The target is an HTH domain-containing protein from Gammaproteobacteria.

Target sequence: MIKRLELLRHVAEQQGTLNTRQLAQSLGRDYKNVHTDVSALEEFGLIEKGEKGVLTVPYDEIVIHAGLTEAA

Starting antibody Fv, numbered sequentially along each chain: VH: QVQLPESGPRLVKPSETLSLTCSVSGESISKGYNYWTWIRQHPGKGLEWIGNIHIETGPNYSPSLKTRLTISIDTSKNQFYLRLNSATAADTAVYYCARDGSSFSDDDAIPQGMGVWGQGTTVTVSS VL: DIVMTQSPLSLPVTPGEPASISCRSSQSLLNSDGLNFLDWYLQKPGQSPQLLIYLASNRYSGVPDRFSGSGSGTYFTLKISRVEAEDVGVYYCMQDRGYPYTFGQGTKVEIK

Modelled complex:
């Protein structure tokens, strides 16, 4: 989760400049793990692939609500 | 220069645990790019991938061995390990450790495969 | 499991001549980024395996340029443009597209 949020922020900062291989290099992370994270975020609609596979975040802001306790 | 010597007992009795160590020299095992890998080769046969371990995501095991197999890392010793419980004669093989790594350029990183191998250690399971 | 099938299994060669080994997978090795997760290894007699080609077509460091790899999806080829005596051994293709990783049966290359 935290690693995926860091990845998402990094893509948003670099909008449209990095493909998955370049993103892995930029984050200093393993390609296969980064590819998994990108695929999951793409499925959720938080990342989009453009021409030549470059990555964008289609939103200006993403608000994340995380409960620390389970609802009973 | 990265080197991966394997060590451990050469003779294992049936039903006992086969235990091997791969000592990593020339590089920290804590790097997040590498899959530390075990391969074996039965006498006169081809190569069999047994499993690997990644420092962040943990081990992956061949399904045929998964119920008996443990792969682990000790970062303080810069080593990774193979444990195979309940050994049988079918586990007799040469065992290799290998580094499944990445190739880096100025602006990208791609998987490279097993570029570094140990010399191999023969384990015989026999009474 | 992805099954890897090599052809031929035995390849007698004359030094100076070309050689070709094929590898077929039961599932595509191509991922969504256009990478083919197919590697080639050589095991010379009495030695550990050594990496020749990764991602179908990239030569590993120190591998002579007489070795080349090609193919995509489910069919791959390793070529040696001019075989040398030091090239004898067993050649393996391997997929690392999906767990468990699997090798082909091997192709024994020997001087006839």
């Amino acid at each position: 989760m935290i690693k995926r949020l860091e990845l998402l922020r990094h893509v948003a900062e670099q909008q449209g400049t990095l493909n998955t291989r370049q993103l892995a290099q930029s984050l200093g992370r393993d390609y296969k793990n980064v590819h998994t994270d990108v695929s999951a975020l793409e499925e959720f609609g938080l990342i989009e692939k453009g021409e030549k596979g470059v990555l964008t975040v289609p939103y200006d802001e993403i608000v994340i609500h995380a409960g620390l306790t389970e609802a009973a | 220069q990265v080197q991966l010597p394997e060590s451990g007992p050469r003779l294992v009795k049936p039903s006992e645990t086969l235990s091997l160590t791969c000592s990593v020299s020339g590089e920290s095992i804590s790097k997040g790019y590498n899959y530390w890998t075990w391969i074996r080769q039965h006498p006169g046969k081809g190569l069999e991938w047994i499993g690997n371990i990644h420092i962040e995501t943990g081990p992956n095991y061949s399904p045929s061995l998964k119920t008996r197999l443990t792969i682990s890392i000790d970062t303080s010793k810069n080593q990774f390990y193979l444990r195979l419980n309940s050994a049988t004669a079918a586990d007799t093989a040469v065992y290799y450790c290998a580094r499944d790594g990445s190739s880096f350029s100025d602006d990208d990183a791609i998987p490279q495969g097993m570029g570094v191998w140990g010399q191999g250690t023969t384990v015989t399971v026999s009474s | 499991d992805i099954v890897m099938t090599q052809s031929p299994l035995s390849l007698p060669v004359t030094p100076g001549e070309p050689a070709s080994i094929s590898c077929r997978s039961s599932q595509s090795l191509l991922n969504s980024d256009g990478l083919n997760f197919l590697d080639w290894y050589l095991q010379k007699p009495g030695q550990s395996p050594q990496l020749l080609i990764y991602l179908a077509s990239n030569r590993y460091s120190g591998v002579p340029d007489r070795f080349s790899g090609s193919g995509s999806g489910t069919y791959f080829t390793l070529k040696i443009s001019r075989v040398e005596a030091e090239d004898v051994g067993v050649y393996y293709c391997m997929q690392d597209r999906g767990y468990p990783y699997t090798f082909g049966q091997g192709t024994k290359v020997e001087i006839k």

All structures and binding outcomes here are computed predictions, not measurements.

## Mutant 1: heavy Y35R + S102N + D108Y

Heavy Tyr35, in CDR-H1, rests against target Asp30 and hydrogen-bonds to it and to target Asn33. In CDR-H3, Ser102 only grazes target Asp30, while Asp108 lies against target Arg21 and Gln22, forming a salt bridge with the arginine.

Together, the swaps are predicted to strengthen binding, and this mutant becomes the incumbent. Heavy Arg35 forms a salt bridge with target Asp30, keeps the bond to Asn33 and leans on Lys32. Heavy Asn102 hydrogen-bonds to target Asp30 and the backbone of Tyr31. Heavy Tyr108 keeps the packing but loses the salt bridge, and heavy Phe104 now meets target Gly28. Better pairing around Asp30 is a plausible reason, though this mutant cannot separate the swaps.

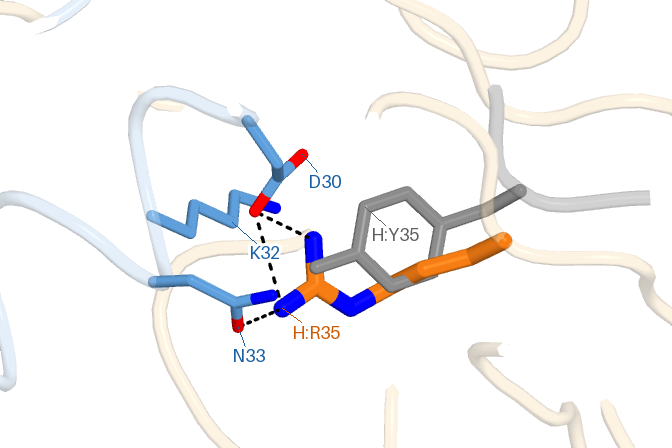
Heavy Y35R with the old side chain in gray, the new one in orange, and target Asp30, Lys32 and Asn33 in blue. These views use one predicted model apiece and draw its polar contacts as dashes; only those that persist from model to model count as bonds in the text.

## Mutant 2: light D33V

Light Asp33, in CDR-L1, hydrogen-bonds to target Tyr31 and forms a salt bridge with target Lys49.

With D33V present, predicted binding appears greatly diminished, so the incumbent stays. The mutant cannot be placed reliably on the target, leaving no new contacts to read. Valine has neither a charge nor a hydrogen-bonding side chain, so it probably leaves those polar partners unsatisfied.

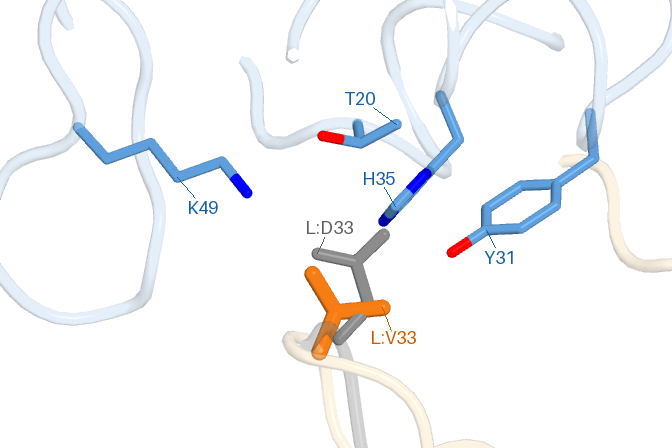
Light D33V with target Thr20, Tyr31, His35 and Lys49.

## Mutant 3: heavy N102F + D106A, light N31L

Heavy Asn102 bonds to target Asp30 and the Tyr31 backbone. Heavy Asp106, also in CDR-H3, bonds through its own backbone to target Gln25. Light Asn31, in CDR-L1, hydrogen-bonds to target Tyr31.

Once these swaps are made, the antibody is expected to bind far more loosely, and they are dropped. No trustworthy complex emerges. I suspect the asparagine replacements, since phenylalanine and leucine cannot make the amides' hydrogen bonds, whereas alanine could keep a backbone bond. None of the swaps is isolated, though.

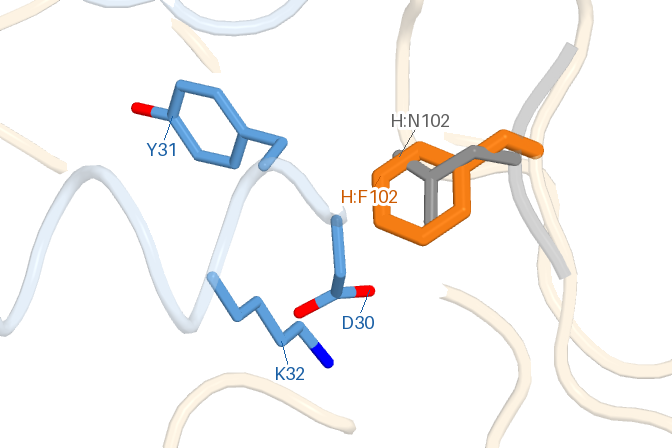
Heavy N102F laid onto the incumbent's pose, with target Asp30, Tyr31 and Lys32.

## Mutant 4: light S32D

Light Ser32, in CDR-L1, hydrogen-bonds to target His35.

Predicted affinity goes up with S32D, making this the new incumbent. Light Asp32 keeps the His35 bond and adds a salt bridge with target Lys49, although heavy Asp106 loses its backbone bond to target Gln25. The likely advantage is that a carboxylate can take over serine's hydrogen bonding while also pairing with a nearby positive charge.

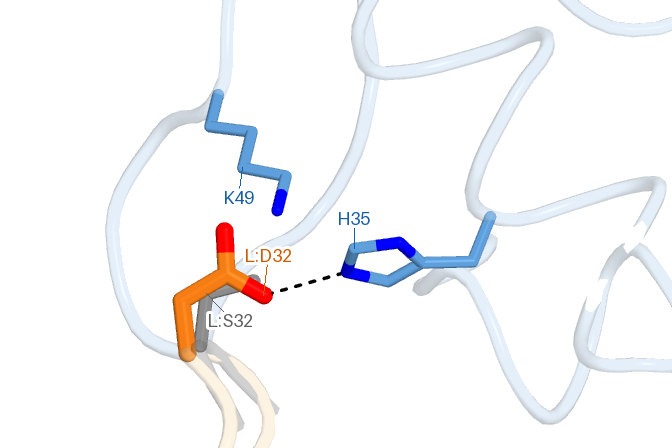
Light S32D with target His35 and Lys49.

## Mutant 5: heavy Y33D

Heavy Tyr33, in CDR-H1, sits against target Asp30 in the incumbent.

Versus the incumbent, Y33D is predicted to be much the weaker binder, and it is discarded. Its new contacts look attractive: heavy Asp33 forms salt bridges with target Lys3 and Arg29 and hydrogen-bonds to target Asn33 and the Asp30 backbone. Heavy Tyr108 also picks up target Gly28 and Arg29.

However, heavy Glu56 loses its salt bridge with target Lys3, heavy Asn102 loses its bonds to target Asp30 and Tyr31, and heavy Arg35 ends up near the similarly charged target Lys32. The new acid seems to rearrange the interface at too high a cost, so always check what a swap does to its neighbours.

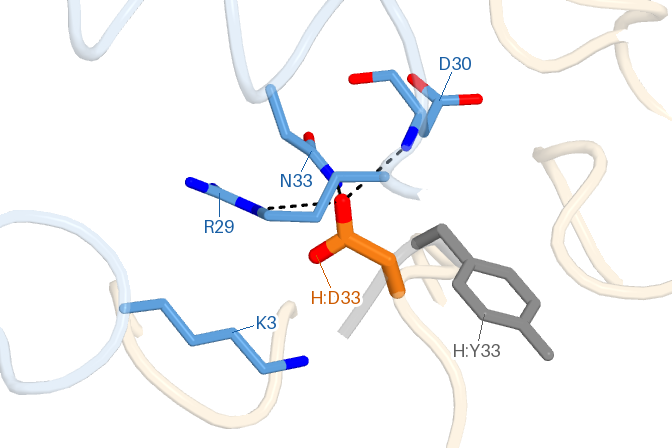
Heavy Y33D, with the old binder laid onto the new pose, beside target Lys3, Arg29, Asp30 and Asn33.

## Mutant 6: heavy D107Q

Heavy Asp107, in CDR-H3, only brushes target Arg21, Gln22 and Gln25.

Here the model carries D107Q, which appears to leave binding about the same, so the incumbent keeps its aspartate. Glutamine is just as marginal against the same residues. The charge at this position apparently contributes little, despite the nearby arginine.

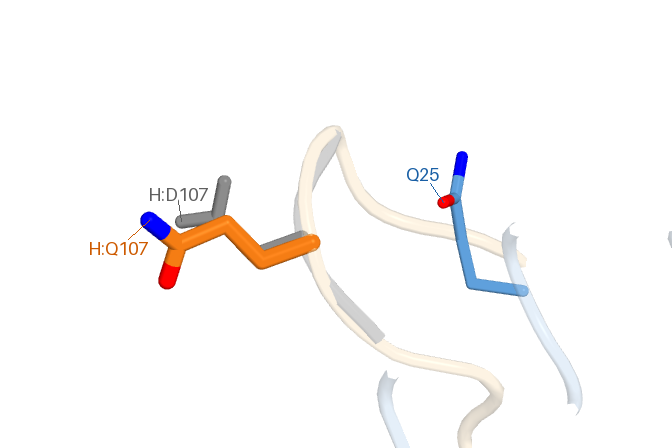
Heavy D107Q with target Gln25.

## Mutant 7: heavy S105H

Heavy Ser105, in CDR-H3, makes only glancing contact with target Gln25.

S105H strengthens predicted binding and joins the incumbent. Histidine hardly reaches Gln25 either, so its own contacts do not explain the gain. Elsewhere, heavy Asp106 recovers its backbone bond to target Gln25, and light Asp33 leaves target Lys49 to lie against target Arg21 in a new salt bridge. Light Asp32 still covers Lys49, so each acid now has its own partner. The effect may be indirect, through how the loops settle.

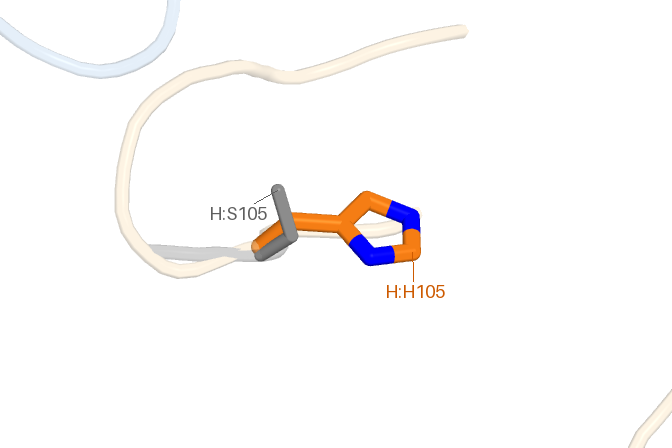
Heavy S105H, with no target residue close enough to be drawn.

## Mutant 8: heavy H54K, light N31Y + D33R

Heavy His54, in CDR-H2, hydrogen-bonds to target Asn33, and light Asn31 to target Tyr31. Light Asp33 nestles against target Arg21 and Tyr31, with a salt bridge and a backbone bond to the former and a hydrogen bond to the latter.

With these swaps, modelled binding appears sharply reduced, and the incumbent stands. There is no dependable pose to inspect. D33R would put a positive charge against target Arg21, and the valine result already suggests this position needs its acid. The bulkier light Tyr31 or the charged heavy Lys54 could also contribute.

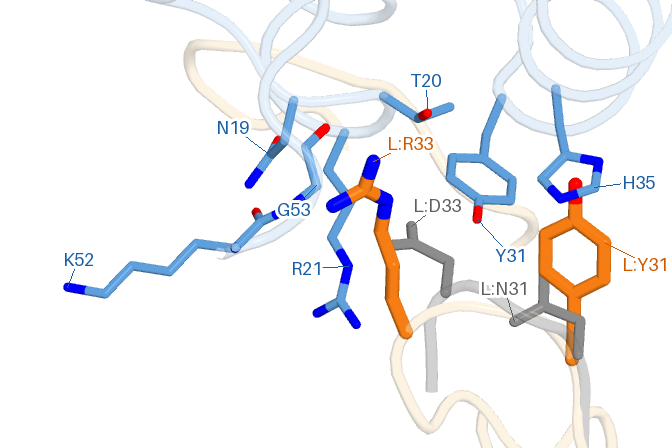
Light D33R + N31Y laid onto the incumbent's pose, with target residues including Arg21, Tyr31 and His35.

## Mutant 9: heavy R35L

Heavy Arg35 forms a salt bridge with target Asp30, hydrogen-bonds to Asn33 and lies along Lys32.

On taking R35L, the antibody is predicted to hold the target far more loosely, so arginine stays. Leucine merely rests on target Asp30. Heavy Gly32 and Tyr33 gain backbone bonds to target Asp30 and Gly28, respectively, but heavy His54 trades its hydrogen bond to target Asn33 for simple contact, and heavy Tyr33 and Phe104 lose some packing. The new bonds probably cannot make up for the missing charge pair and polar network.

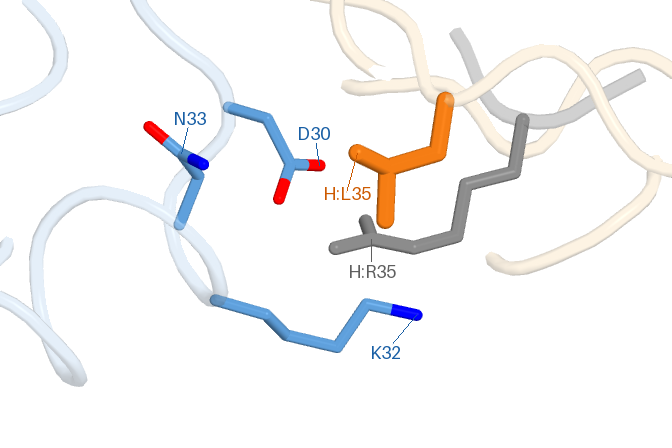
Heavy R35L with target Asp30, Lys32 and Asn33.

## Mutant 10: heavy D106Y

Heavy Asp106 reaches target Gln25 through a backbone hydrogen bond.

Predicted affinity stays roughly flat with D106Y, and the incumbent is retained. Tyrosine makes the same bond, which fits a contact that needs only the main chain. That tolerance also makes D106A a less likely culprit in mutant 3.

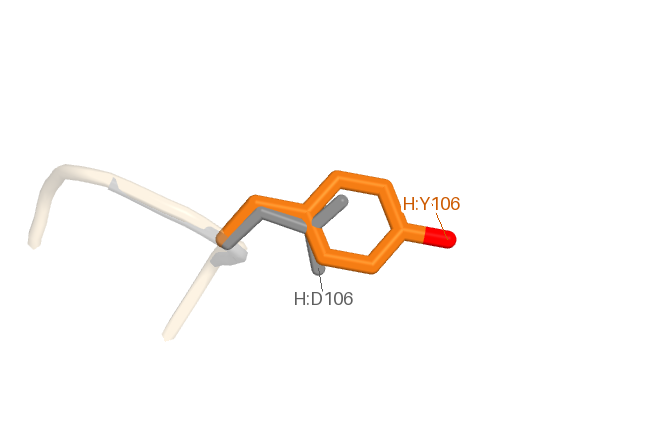
Heavy D106Y, with no target residue near enough to be shown.

## Mutant 11: heavy D107S, light D32G + L35T

Heavy Asp107 skims target Gln22 and Gln25. Light Asp32 engages target His35 and Lys49, and light Leu35, also in CDR-L1, presses against target Arg21 and Tyr31.

Compared with the incumbent, this mutant is expected to be a far weaker binder, and it is set aside. The prediction settles on no credible complex. Since heavy position 107 tolerates glutamine, the light swaps are the likelier cause: glycine removes the carboxylate and may loosen the loop, while threonine offers less hydrophobic surface than leucine.

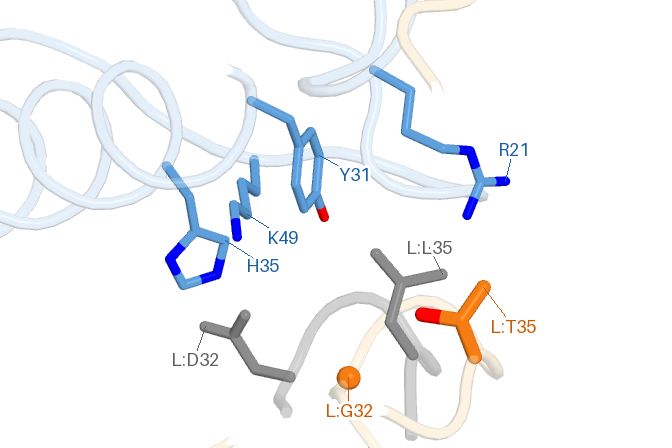
Light L35T + D32G with target Arg21, Tyr31, His35 and Lys49.

## Mutant 12: heavy F104R, light F37Y + Y101L

Heavy Phe104, in CDR-H3, lies against target Gln25 and Gly28. Light Phe37, at the end of CDR-L1, flanks target Lys32, and light Tyr101, in CDR-L3, hydrogen-bonds to that lysine.

Modelled together, these swaps appear to impair binding severely, and none is kept. The pose is too uncertain to interpret. Leucine cannot supply the bond to Lys32, the added hydroxyl at light 37 may crowd that site, and arginine brings more positive charge toward a basic surface. Any of these could be responsible.

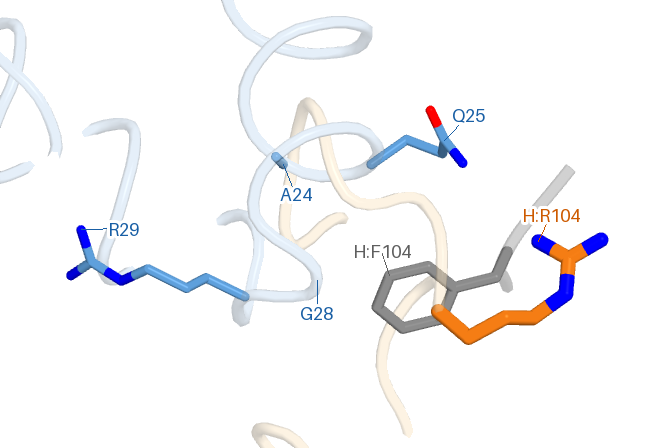
Heavy F104R laid onto the incumbent's pose, with target Ala24, Gln25, Gly28 and Arg29.

## Mutant 13: heavy R35Y

This swap restores the starting tyrosine in place of heavy Arg35, which contacts target Asp30, Lys32 and Asn33.

R35Y greatly weakens predicted binding, so the incumbent keeps arginine. Tyrosine hydrogen-bonds to target Asp30 and Asn33 but cannot form a salt bridge. Heavy Asn102 and light Phe37 gain some packing, while light Asp33 loses its salt bridge with target Arg21 and light Asp32 nears the acidic target Glu42.

This isolates one swap from mutant 1, albeit in a later background. With both leucine and tyrosine falling short, the positive charge facing target Asp30 is probably what matters.

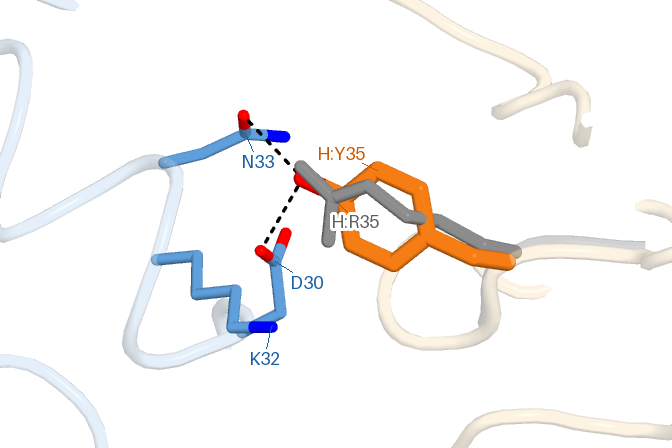
Heavy R35Y with target Asp30, Lys32 and Asn33.

## Mutant 14: heavy P111Q

Heavy Pro111, in CDR-H3, sits snugly against target Tyr31 and Lys32.

In the presence of P111Q, predicted binding appears diminished, and proline is retained. Glutamine touches only Lys32, while light Phe37 picks up target Tyr31. Light Asp33 lets go of target Arg21 and returns to Lys49. Proline's rigid ring likely both fits the target tyrosine and steadies the loop.

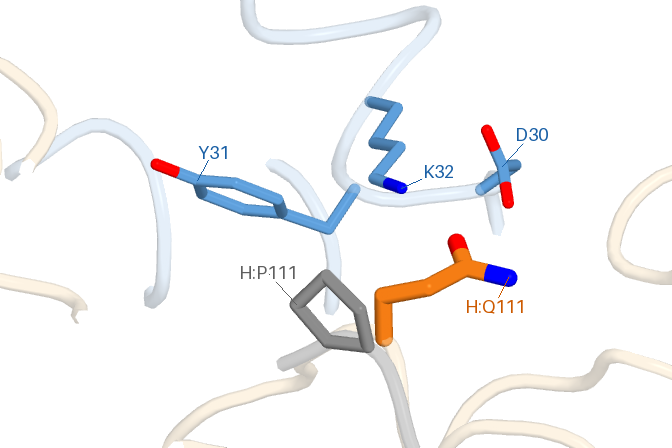
Heavy P111Q with target Asp30, Tyr31 and Lys32.

## Mutant 15: heavy S30T + Y33V + A109I

In CDR-H1, Ser30 has no lasting target contact and Tyr33 rests on target Asp30. In CDR-H3, Ala109 makes a backbone-to-backbone bond with target Arg21 and touches target Ala24 and Gln25.

With these swaps in place, the antibody is predicted to bind more tightly, and the mutant becomes the incumbent. Heavy Ile109 keeps alanine's contacts and extends to target Gly28. Heavy Thr30 stays clear of the target, Val33 only skims target Gly28, Arg29 and Asp30, and heavy Glu56 gains packing on target Lys3. Against that, heavy Phe104 loses target Gln25 and Gly28, heavy Arg35 comes off target Lys32, and light Asp32 approaches target Glu42. Isoleucine covering more of the helix surface is a reasonable guess, but no swap can be credited alone.

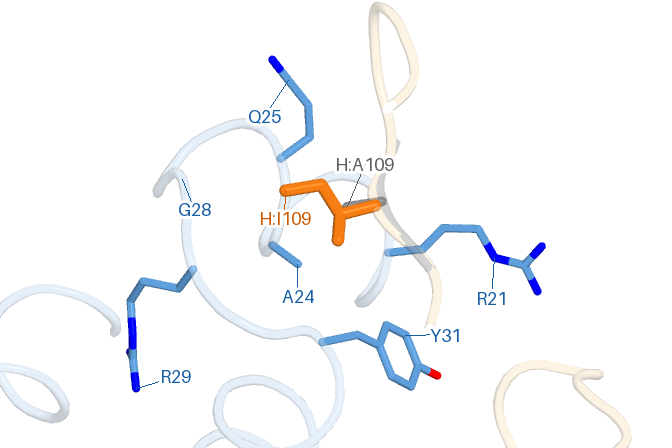
Heavy A109I with target residues including Arg21, Ala24, Gln25 and Gly28.

## The overall best and what this target wants

Mutant 15 is the overall best, predicted to bind far better than the start. It carries heavy S30T + Y33V + Y35R + S102N + S105H + D108Y + A109I and light S32D.

Final sequence: VH: QVQLPESGPRLVKPSETLSLTCSVSGESITKGVNRWTWIRQHPGKGLEWIGNIHIETGPNYSPSLKTRLTISIDTSKNQFYLRLNSATAADTAVYYCARDGNSFHDDYIIPQGMGVWGQGTTVTVSS VL: DIVMTQSPLSLPVTPGEPASISCRSSQSLLNDDGLNFLDWYLQKPGQSPQLLIYLASNRYSGVPDRFSGSGSGTYFTLKISRVEAEDVGVYYCMQDRGYPYTFGQGTKVEIK

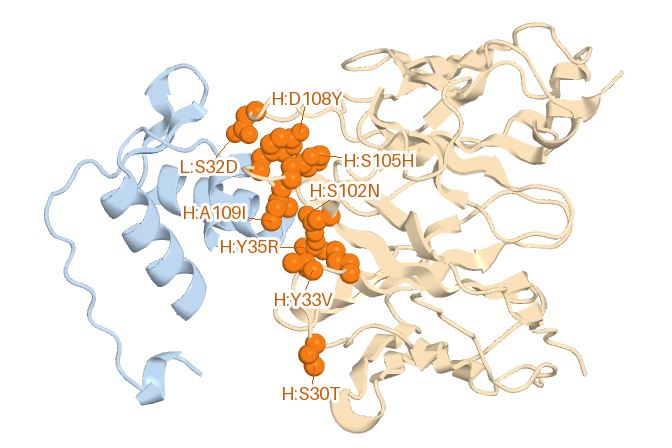
The whole final complex, with the target in pale blue, the binder in pale orange, and side chains that differ from the start as orange spheres.

The predictions favor matched charges, most clearly arginine at heavy 35 against target Asp30, and aspartates at light 32 and 33 against target Lys49 and Arg21. The modelled interface also pairs heavy Glu56 with target Lys3 and light Asp96 with target Lys32, though neither binder residue is varied here.

Around target Tyr31 and Lys32, they favor keeping heavy Pro111. Grouped swaps give weaker support for hydrogen-bonding side chains at heavy 54 and 102 and light 31 and 101, and for hydrophobic packing from light Leu35, light Phe37 and heavy Ile109. Heavy 106 and 107 look tolerant, while histidine at heavy 105 seems to help indirectly.

They disfavor a neutral residue at heavy 35, losing the acid at light 33, and aspartate at heavy 33, where new salt bridges come at the expense of established contacts.